Substitutions in a nanobody against a bacterial DUF427 protein

The starting design is a nanobody that sits against strands, loops and a helix of its target, a bacterial DUF427 domain-containing protein. It uses all three binding loops (CDR1, CDR2 and CDR3) and part of its framework.

Target: MLREISIKAKHDQATLAKGVETQTVFRLEGNWYFDQAAVDMHNLRVTERTYVCPHKGTCFWIDLVTDNGTIADVAWMYTVVKPNYEHIKDKIAFYGGTRHATTEA

Starting design: EVQLLESGGGEVQPGGSLRLSCAASGFTFGDGFASWYRQAPGKQREWVSHIGTRGYTSYAESVKGRFTISRDNAKNTLYLQMSSLRAEDTAVYYCARIWRTSTSARLVWGQGTLVTVKP

In silico complex, binder last:
Amino acid sequence: MLREISIKAKHDQATLAKGVETQTVFRLEGNWYFDQAAVDMHNLRVTERTYVCPHKGTCFWIDLVTDNGTIADVAWMYTVVKPNYEHIKDKIAFYGGTRHATTEA
Amino acid sequence: EVQLLESGGGEVQPGGSLRLSCAASGFTFGDGFASWYRQAPGKQREWVSHIGTRGYTSYAESVKGRFTISRDNAKNTLYLQMSSLRAEDTAVYYCARIWRTSTSARLVWGQGTLVTVKP
């Protein structure tokens, strides 16, 4: 039986992403990488802020917009990848488990 | 130098239609995440729509059903088809696209095109 993975915003319990493990989401280094189609971008904003990972490549940070303001760095998207990381390119990633702004359900 | 140039703005009556274009200048590659934003006078810039790398689209609730984002990757051009325009759609519209090379990436913004909906 395939696992369904959901990421929810803590402030209002809205589902930010929902995927089926091995089909539309996979786990890497404790975090979840979703196909873009599995992510509700309504309140998510790709920002100009980047992070250069020496192993994976370059990602853009993604913020979460709420009625009470914007929460920074809730998710990320690698758009340039190093060898052996092509499978994460253009996926939208969220932290595993429960974090300040999001929780895995 | 990479630049994004919006066009297609102008004055239009309520209920009218416009098609905005966002063409790359000096741009030889770029097919990633792309979006439209708008900024009305005295307001913060707000998200309107995006299109993902596989063509998946999403829209702000205020424009859903009236606006359609699309792109032509062969022409490196992003579009926003706007219909059933209302006074609250008056704004400067900006496109944003990811420019990337084999080793780096940045988000590039256009200069904006004004849409005025006048009764």

Numbering runs sequentially along each chain, without an antibody scheme. The binder's CDR1 meets target Met41, Val46 and Met77, while CDR2 lies by Gln36, Ala37, Met41 and Asp90. CDR3 reaches target Glu48, Phe60, Thr79 and Asp90, and the framework touches His42, Arg45 and Glu48.

All structures and binding changes here are computed predictions, not measurements. Each trial makes a substitution in the best design so far, called the reference.

Trial 1 is Arg100Tyr, in CDR3. The arginine lies against target Thr79, hydrogen-bonds to its backbone and forms a salt bridge with Asp90, close to the like-charged Lys89. When it comes to Arg100Tyr, predicted binding gets far worse. The variant has no reliable placement on the target. A rigid, neutral ring may be a poor substitute for a flexible, charged side chain here.

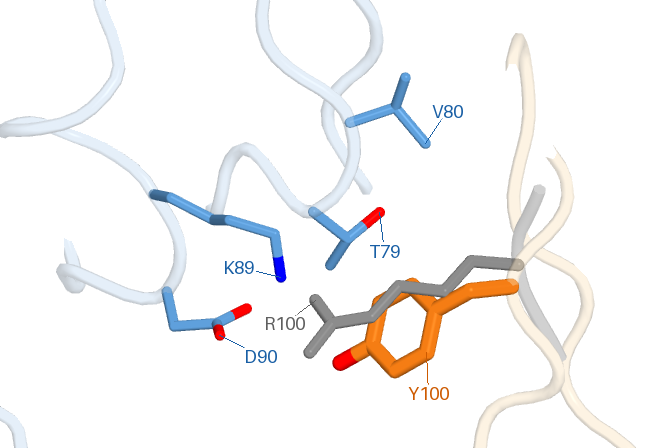
Arg100Tyr, with the old side chain gray, the new one orange, and target Thr79, Val80, Lys89 and Asp90 blue. The close-ups each come from a single predicted structure, whose polar contacts are dashed; some don't hold up in repeat predictions, and the text doesn't count them.

Trial 2, Ile98Pro, replaces a CDR3 residue resting on target Phe60. The change is predicted to hurt binding badly. The new contacts are uncertain, but proline restricts the backbone and has less reach, so it could disturb both the loop and its packing.

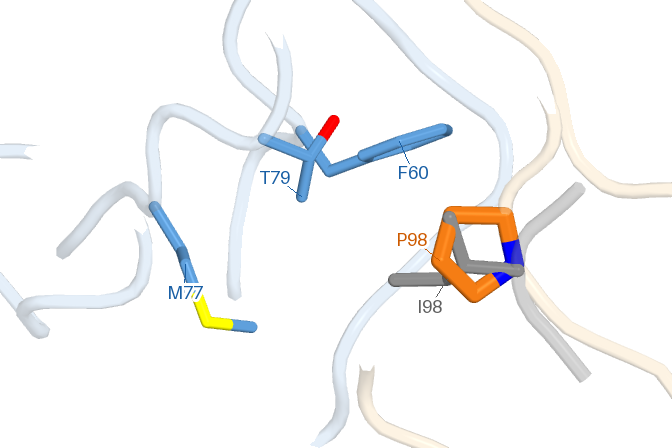
Ile98Pro beside target Phe60, Met77 and Thr79.

Trial 3 is Arg106Asn, at a CDR3 position that only grazes target Phe60. Against the reference, the variant is expected to bind far more weakly. No dependable arrangement emerges, and so faint an original contact does not explain the loss.

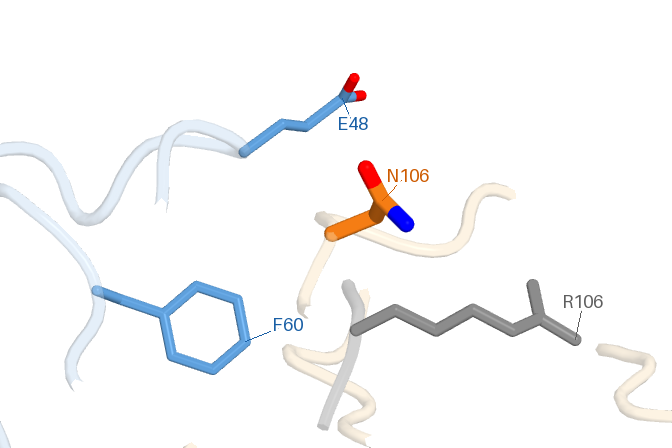
Arg106Asn, overlaid on the reference pose, with target Glu48 and Phe60.

Trial 4, Ser58Thr, alters a CDR2 serine that brushes target His42. With this substitution, modelled binding is comparable. Threonine's extra methyl group makes it bulkier, and it rests against target Met41 and His42, apparently to little benefit. The reference keeps serine.

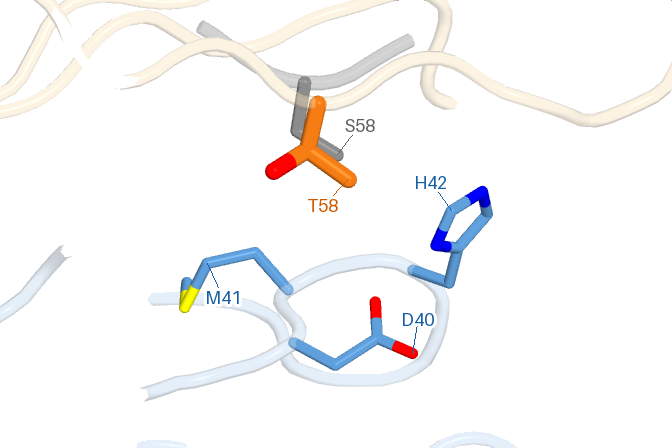
Ser58Thr near target Asp40, Met41 and His42.

Trial 5 is Thr53Phe, in CDR2. The threonine sits against target Asp90, and its backbone hydrogen-bonds to Gln36. With phenylalanine, predicted binding gets worse. Its placement is unresolved, though a large ring plausibly crowds this polar spot.

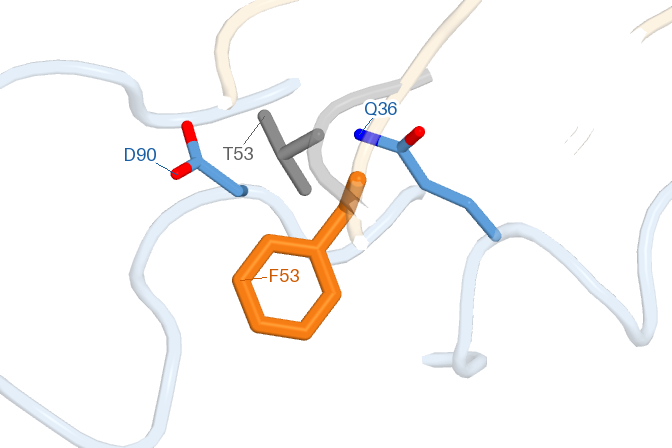
Thr53Phe, overlaid on the reference pose, with target Gln36 and Asp90.

Trial 6, Phe33Ser, replaces the CDR1 ring nestled against target Met41, Val46 and Met77. The change is computed to hurt binding severely. The resulting complex is uncertain, but a small, polar serine probably cannot cover this hydrophobic patch.

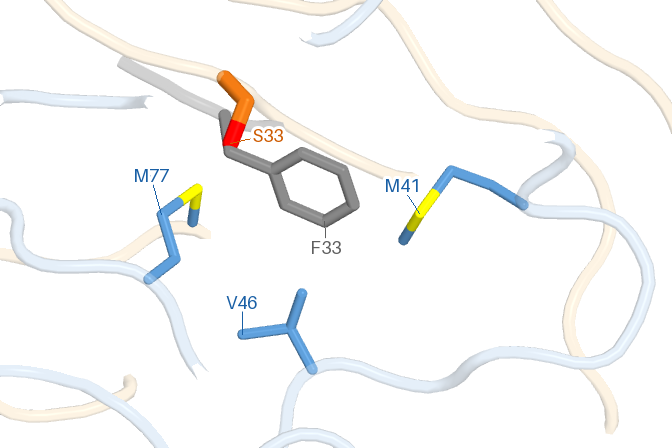
Phe33Ser, overlaid on the reference pose, with target Met41, Val46 and Met77.

Trial 7, Ile98Ser, returns to the binder's isoleucine on target Phe60. Compared with the reference, the variant is predicted to bind much more weakly, and it finds no clear seat on the target. Serine lacks proline's backbone restriction, so lost hydrophobic packing is the simpler explanation for both results.

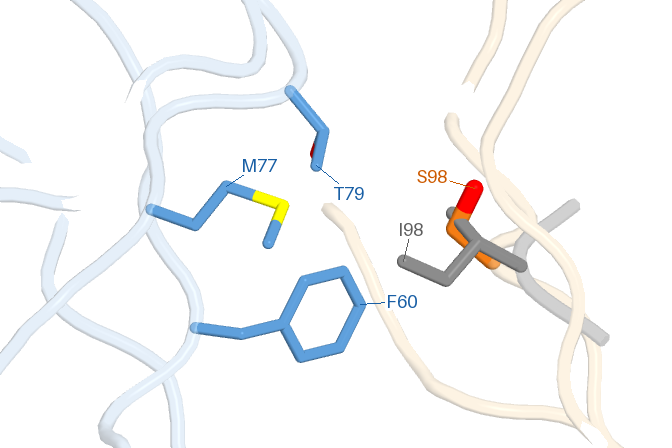
Ile98Ser beside target Phe60, Met77 and Thr79.

Trial 8, Ile98Asp, puts an acid at the same contact with target Phe60. If it is made, binding is expected to be far poorer. The contacts cannot be trusted, but aspartate would give up the same packing, and its charge would be costly to shield from water.

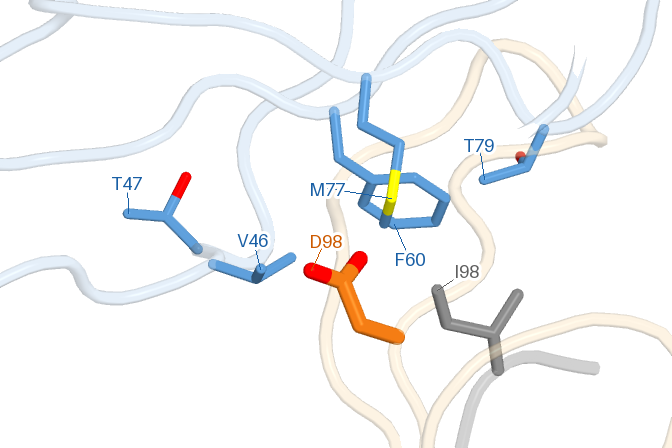
Ile98Asp, overlaid on the reference pose, with target Val46, Phe60, Met77 and Thr79.

Trial 9 is Gly52Leu, at a CDR2 glycine that scarcely reaches target Gln36. Here predicted binding gets better, and the variant becomes the reference. Leucine packs against target Gln36 and Met41, probably filling space that glycine leaves empty. Its surroundings shift too: binder Phe33 trades target Met41 for Phe60 and Thr79, the backbone of binder Arg54 gains a hydrogen bond to target Gln36, and binder Trp47 leaves target His42. The gain may reflect this resettling as well as the leucine's own contacts.

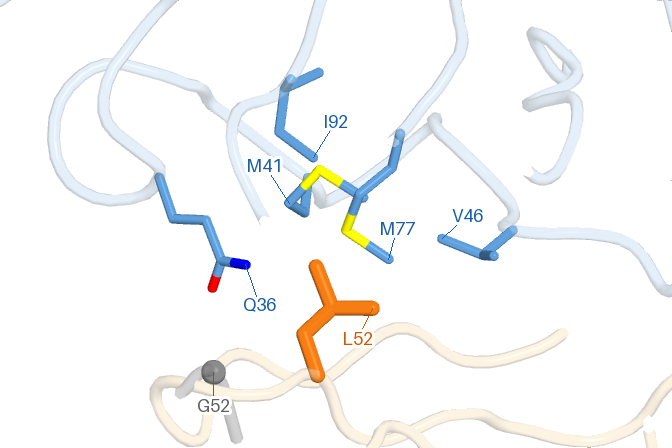
Gly52Leu among target Gln36, Met41, Val46, Met77 and Ile92.

Trial 10, Ala105Phe, changes a CDR3 alanine lying against target Phe60. The substitution is predicted to hurt binding greatly. Aromatic rings can stack well, but no convincing complex forms here, which suggests that the space suits a methyl group and little more.

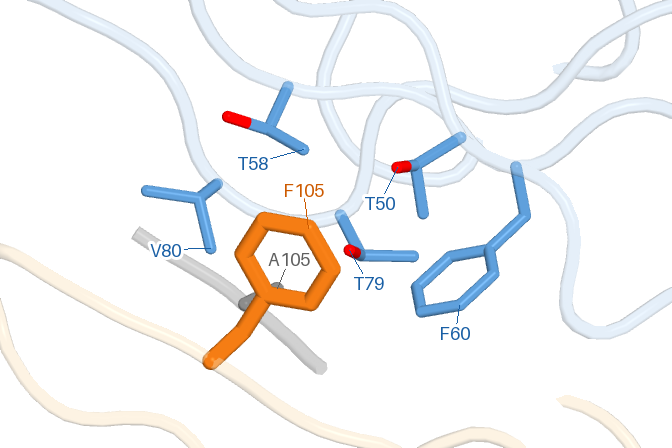
Ala105Phe near target Thr50, Thr58, Phe60, Thr79 and Val80.

Trial 11 is Phe33Ile, where the binder's ring now touches target Val46, Phe60, Met77 and Thr79. Relative to the reference, the variant's computed binding is far weaker. Its position is in doubt. Since isoleucine is also hydrophobic, the ring's size or flat shape seems to matter.

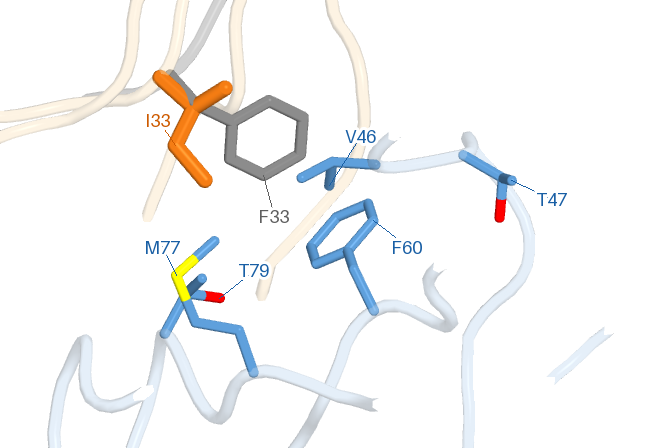
Phe33Ile with target Val46, Phe60, Met77 and Thr79.

Trial 12, Thr53Arg, places a positive charge where the binder's threonine meets target Asp90. With this substitution, binding is expected to be much poorer. A salt bridge might look possible, but no reliable structure supports one. As with phenylalanine, bulk is a plausible obstacle.

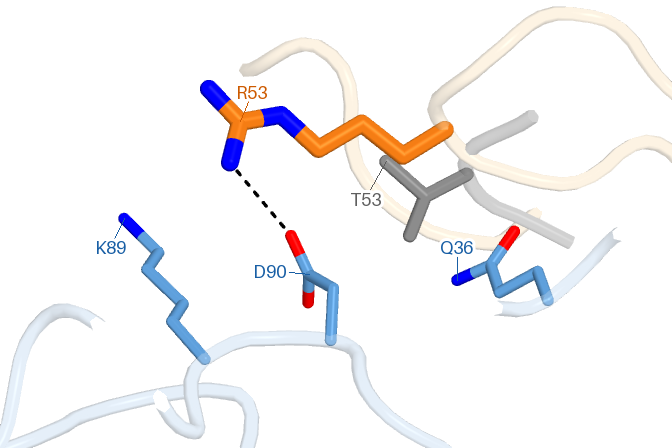
Thr53Arg near target Gln36, Lys89 and Asp90.

Trial 13, Ala105Tyr, revisits the binder's alanine on target Phe60. When it comes to tyrosine, predicted binding gets far worse. The fit is undetermined, but the hydroxyl evidently does not rescue a large ring, in keeping with limited room.

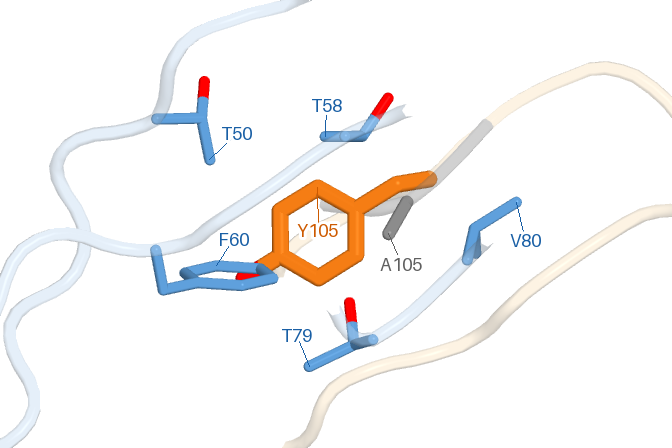
Ala105Tyr, overlaid on the reference pose, with target Thr58, Phe60, Thr79 and Val80.

Trial 14, Phe33Arg, again replaces the binder's ring against target Val46, Phe60, Met77 and Thr79. The change sharply hurts modelled binding and leaves the pose unsettled. Arginine is large and has a flat tip, but its charge probably suits this mostly nonpolar surface badly.

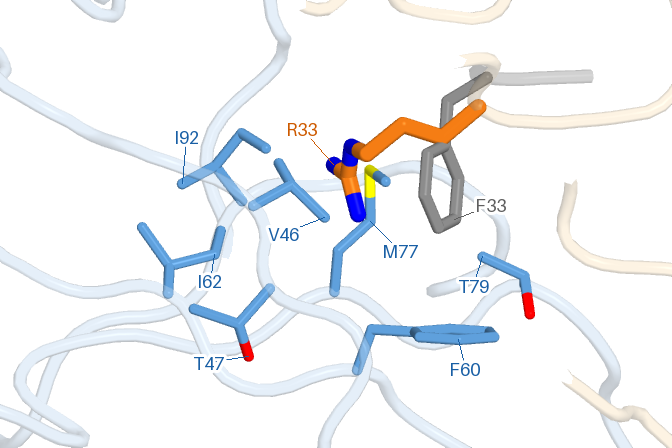
Phe33Arg, overlaid on the reference pose, with target Val46, Phe60, Met77 and Thr79.

Trial 15, Thr53Ala, shortens the binder side chain that touches target Asp90. Against the reference, the variant is predicted to bind far more tightly, so it becomes the new reference, retaining Leu52. Alanine still rests on target Asp90, while binder Phe33 loses its packing against target Phe60, Met77 and Thr79. These contacts do not explain the gain. Taken with the phenylalanine and arginine results, it suggests that a small residue at position 53 lets CDR2 settle more comfortably.

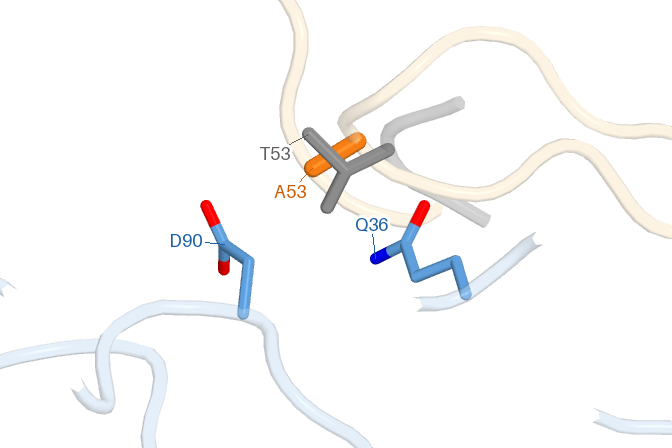
Thr53Ala beside target Gln36 and Asp90.

Trial 16 is Ser104Gly, at a CDR3 serine in marginal contact with target Val80. If it is made, binding is expected to be far poorer. Glycine only skims target Thr58 and Val80. Elsewhere, binder Phe33 regains target Met77, and binder Leu52 loses target Met41. That lost packing may contribute, as may a more flexible loop that is harder to hold in its bound shape.

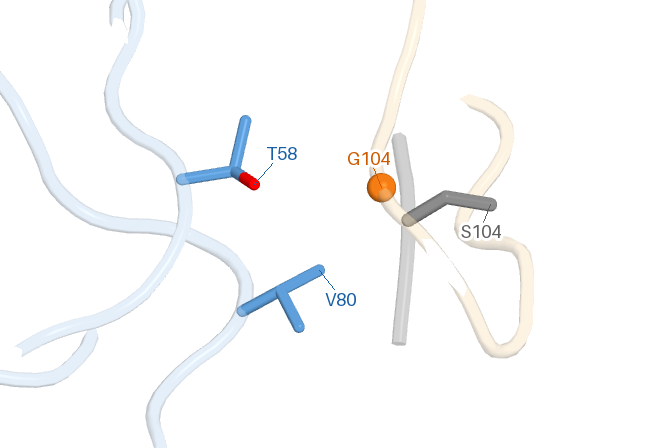
Ser104Gly near target Thr58 and Val80.

Trial 17, Leu107Lys, changes a CDR3 leucine that leans on target Glu48. With lysine, predicted binding gets much worse, and the binder cannot be placed with confidence. Although the charges are opposite, leucine's nonpolar packing may be worth more than any attraction, with target Val46 and Phe60 nearby.

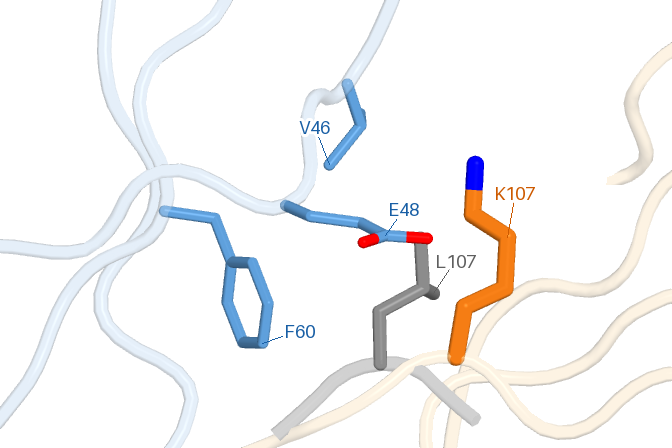
Leu107Lys with target Val46, Glu48 and Phe60.

Trial 18, Arg100Glu, reverses a charge. The binder's arginine now lies along target Thr79 and Val80, keeping its hydrogen bond to the Thr79 backbone and its salt bridge with Asp90, near Lys89. The change is predicted to be about neutral for binding, so the reference keeps arginine. Glutamate preserves the packing, loses the hydrogen bond and pairs with target Lys89 instead. Because the target offers both charges here, one salt bridge can apparently replace the other, an option that tyrosine lacks.

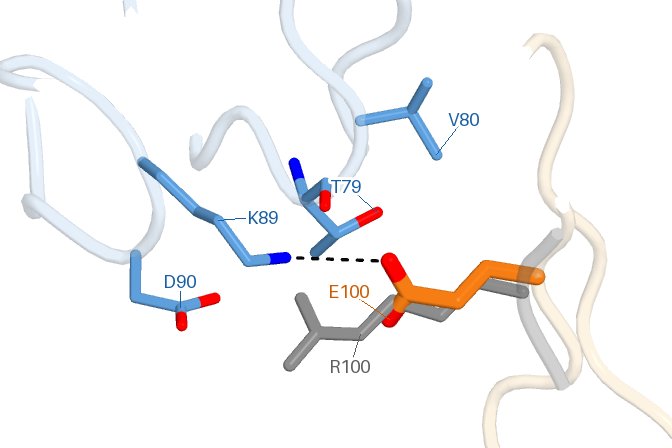
Arg100Glu beside target Thr79, Val80, Lys89 and Asp90.

The best design overall is Gly52Leu + Thr53Ala. It is predicted to bind far better than the starting design, with a confidently modelled interface.

Final design: EVQLLESGGGEVQPGGSLRLSCAASGFTFGDGFASWYRQAPGKQREWVSHILARGYTSYAESVKGRFTISRDNAKNTLYLQMSSLRAEDTAVYYCARIWRTSTSARLVWGQGTLVTVKP

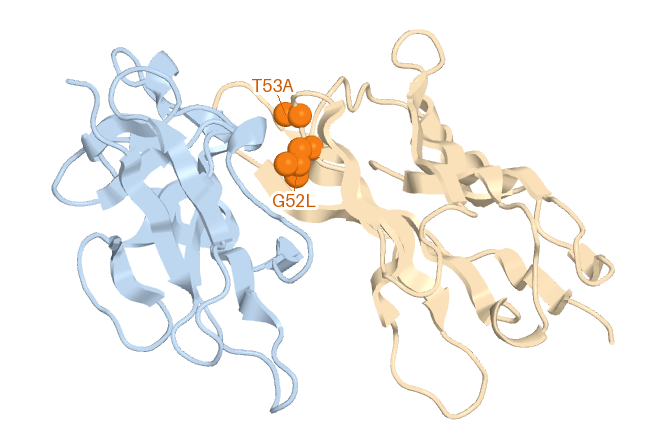
The whole final complex, with the target pale blue, the binder pale orange, and the side chains from Gly52Leu + Thr53Ala as orange spheres.

Against this target, the predictions favor a CDR2 with leucine at position 52, reaching target Gln36 and Met41, and a small alanine at 53, beside Asp90. They favor keeping phenylalanine at binder position 33, over target Val46, and meeting target Phe60 with a hydrophobic isoleucine at 98 and a compact alanine at 105. Binder position 107 prefers leucine to lysine, while 100 accepts either arginine or glutamate, each with a charged partner on the target. Binder Trp47, His50, Arg54, Tyr56 and Trp109 also carry the interface, though their alternatives are untested.

The predictions argue against bulky residues at binder positions 53 and 105, polar residues or proline at 98, removing the ring at 33, and tyrosine at 100. They also favor retaining Ser104 and Arg106 despite their faint contacts, and they discourage adding a charge merely because the target has an opposite one nearby.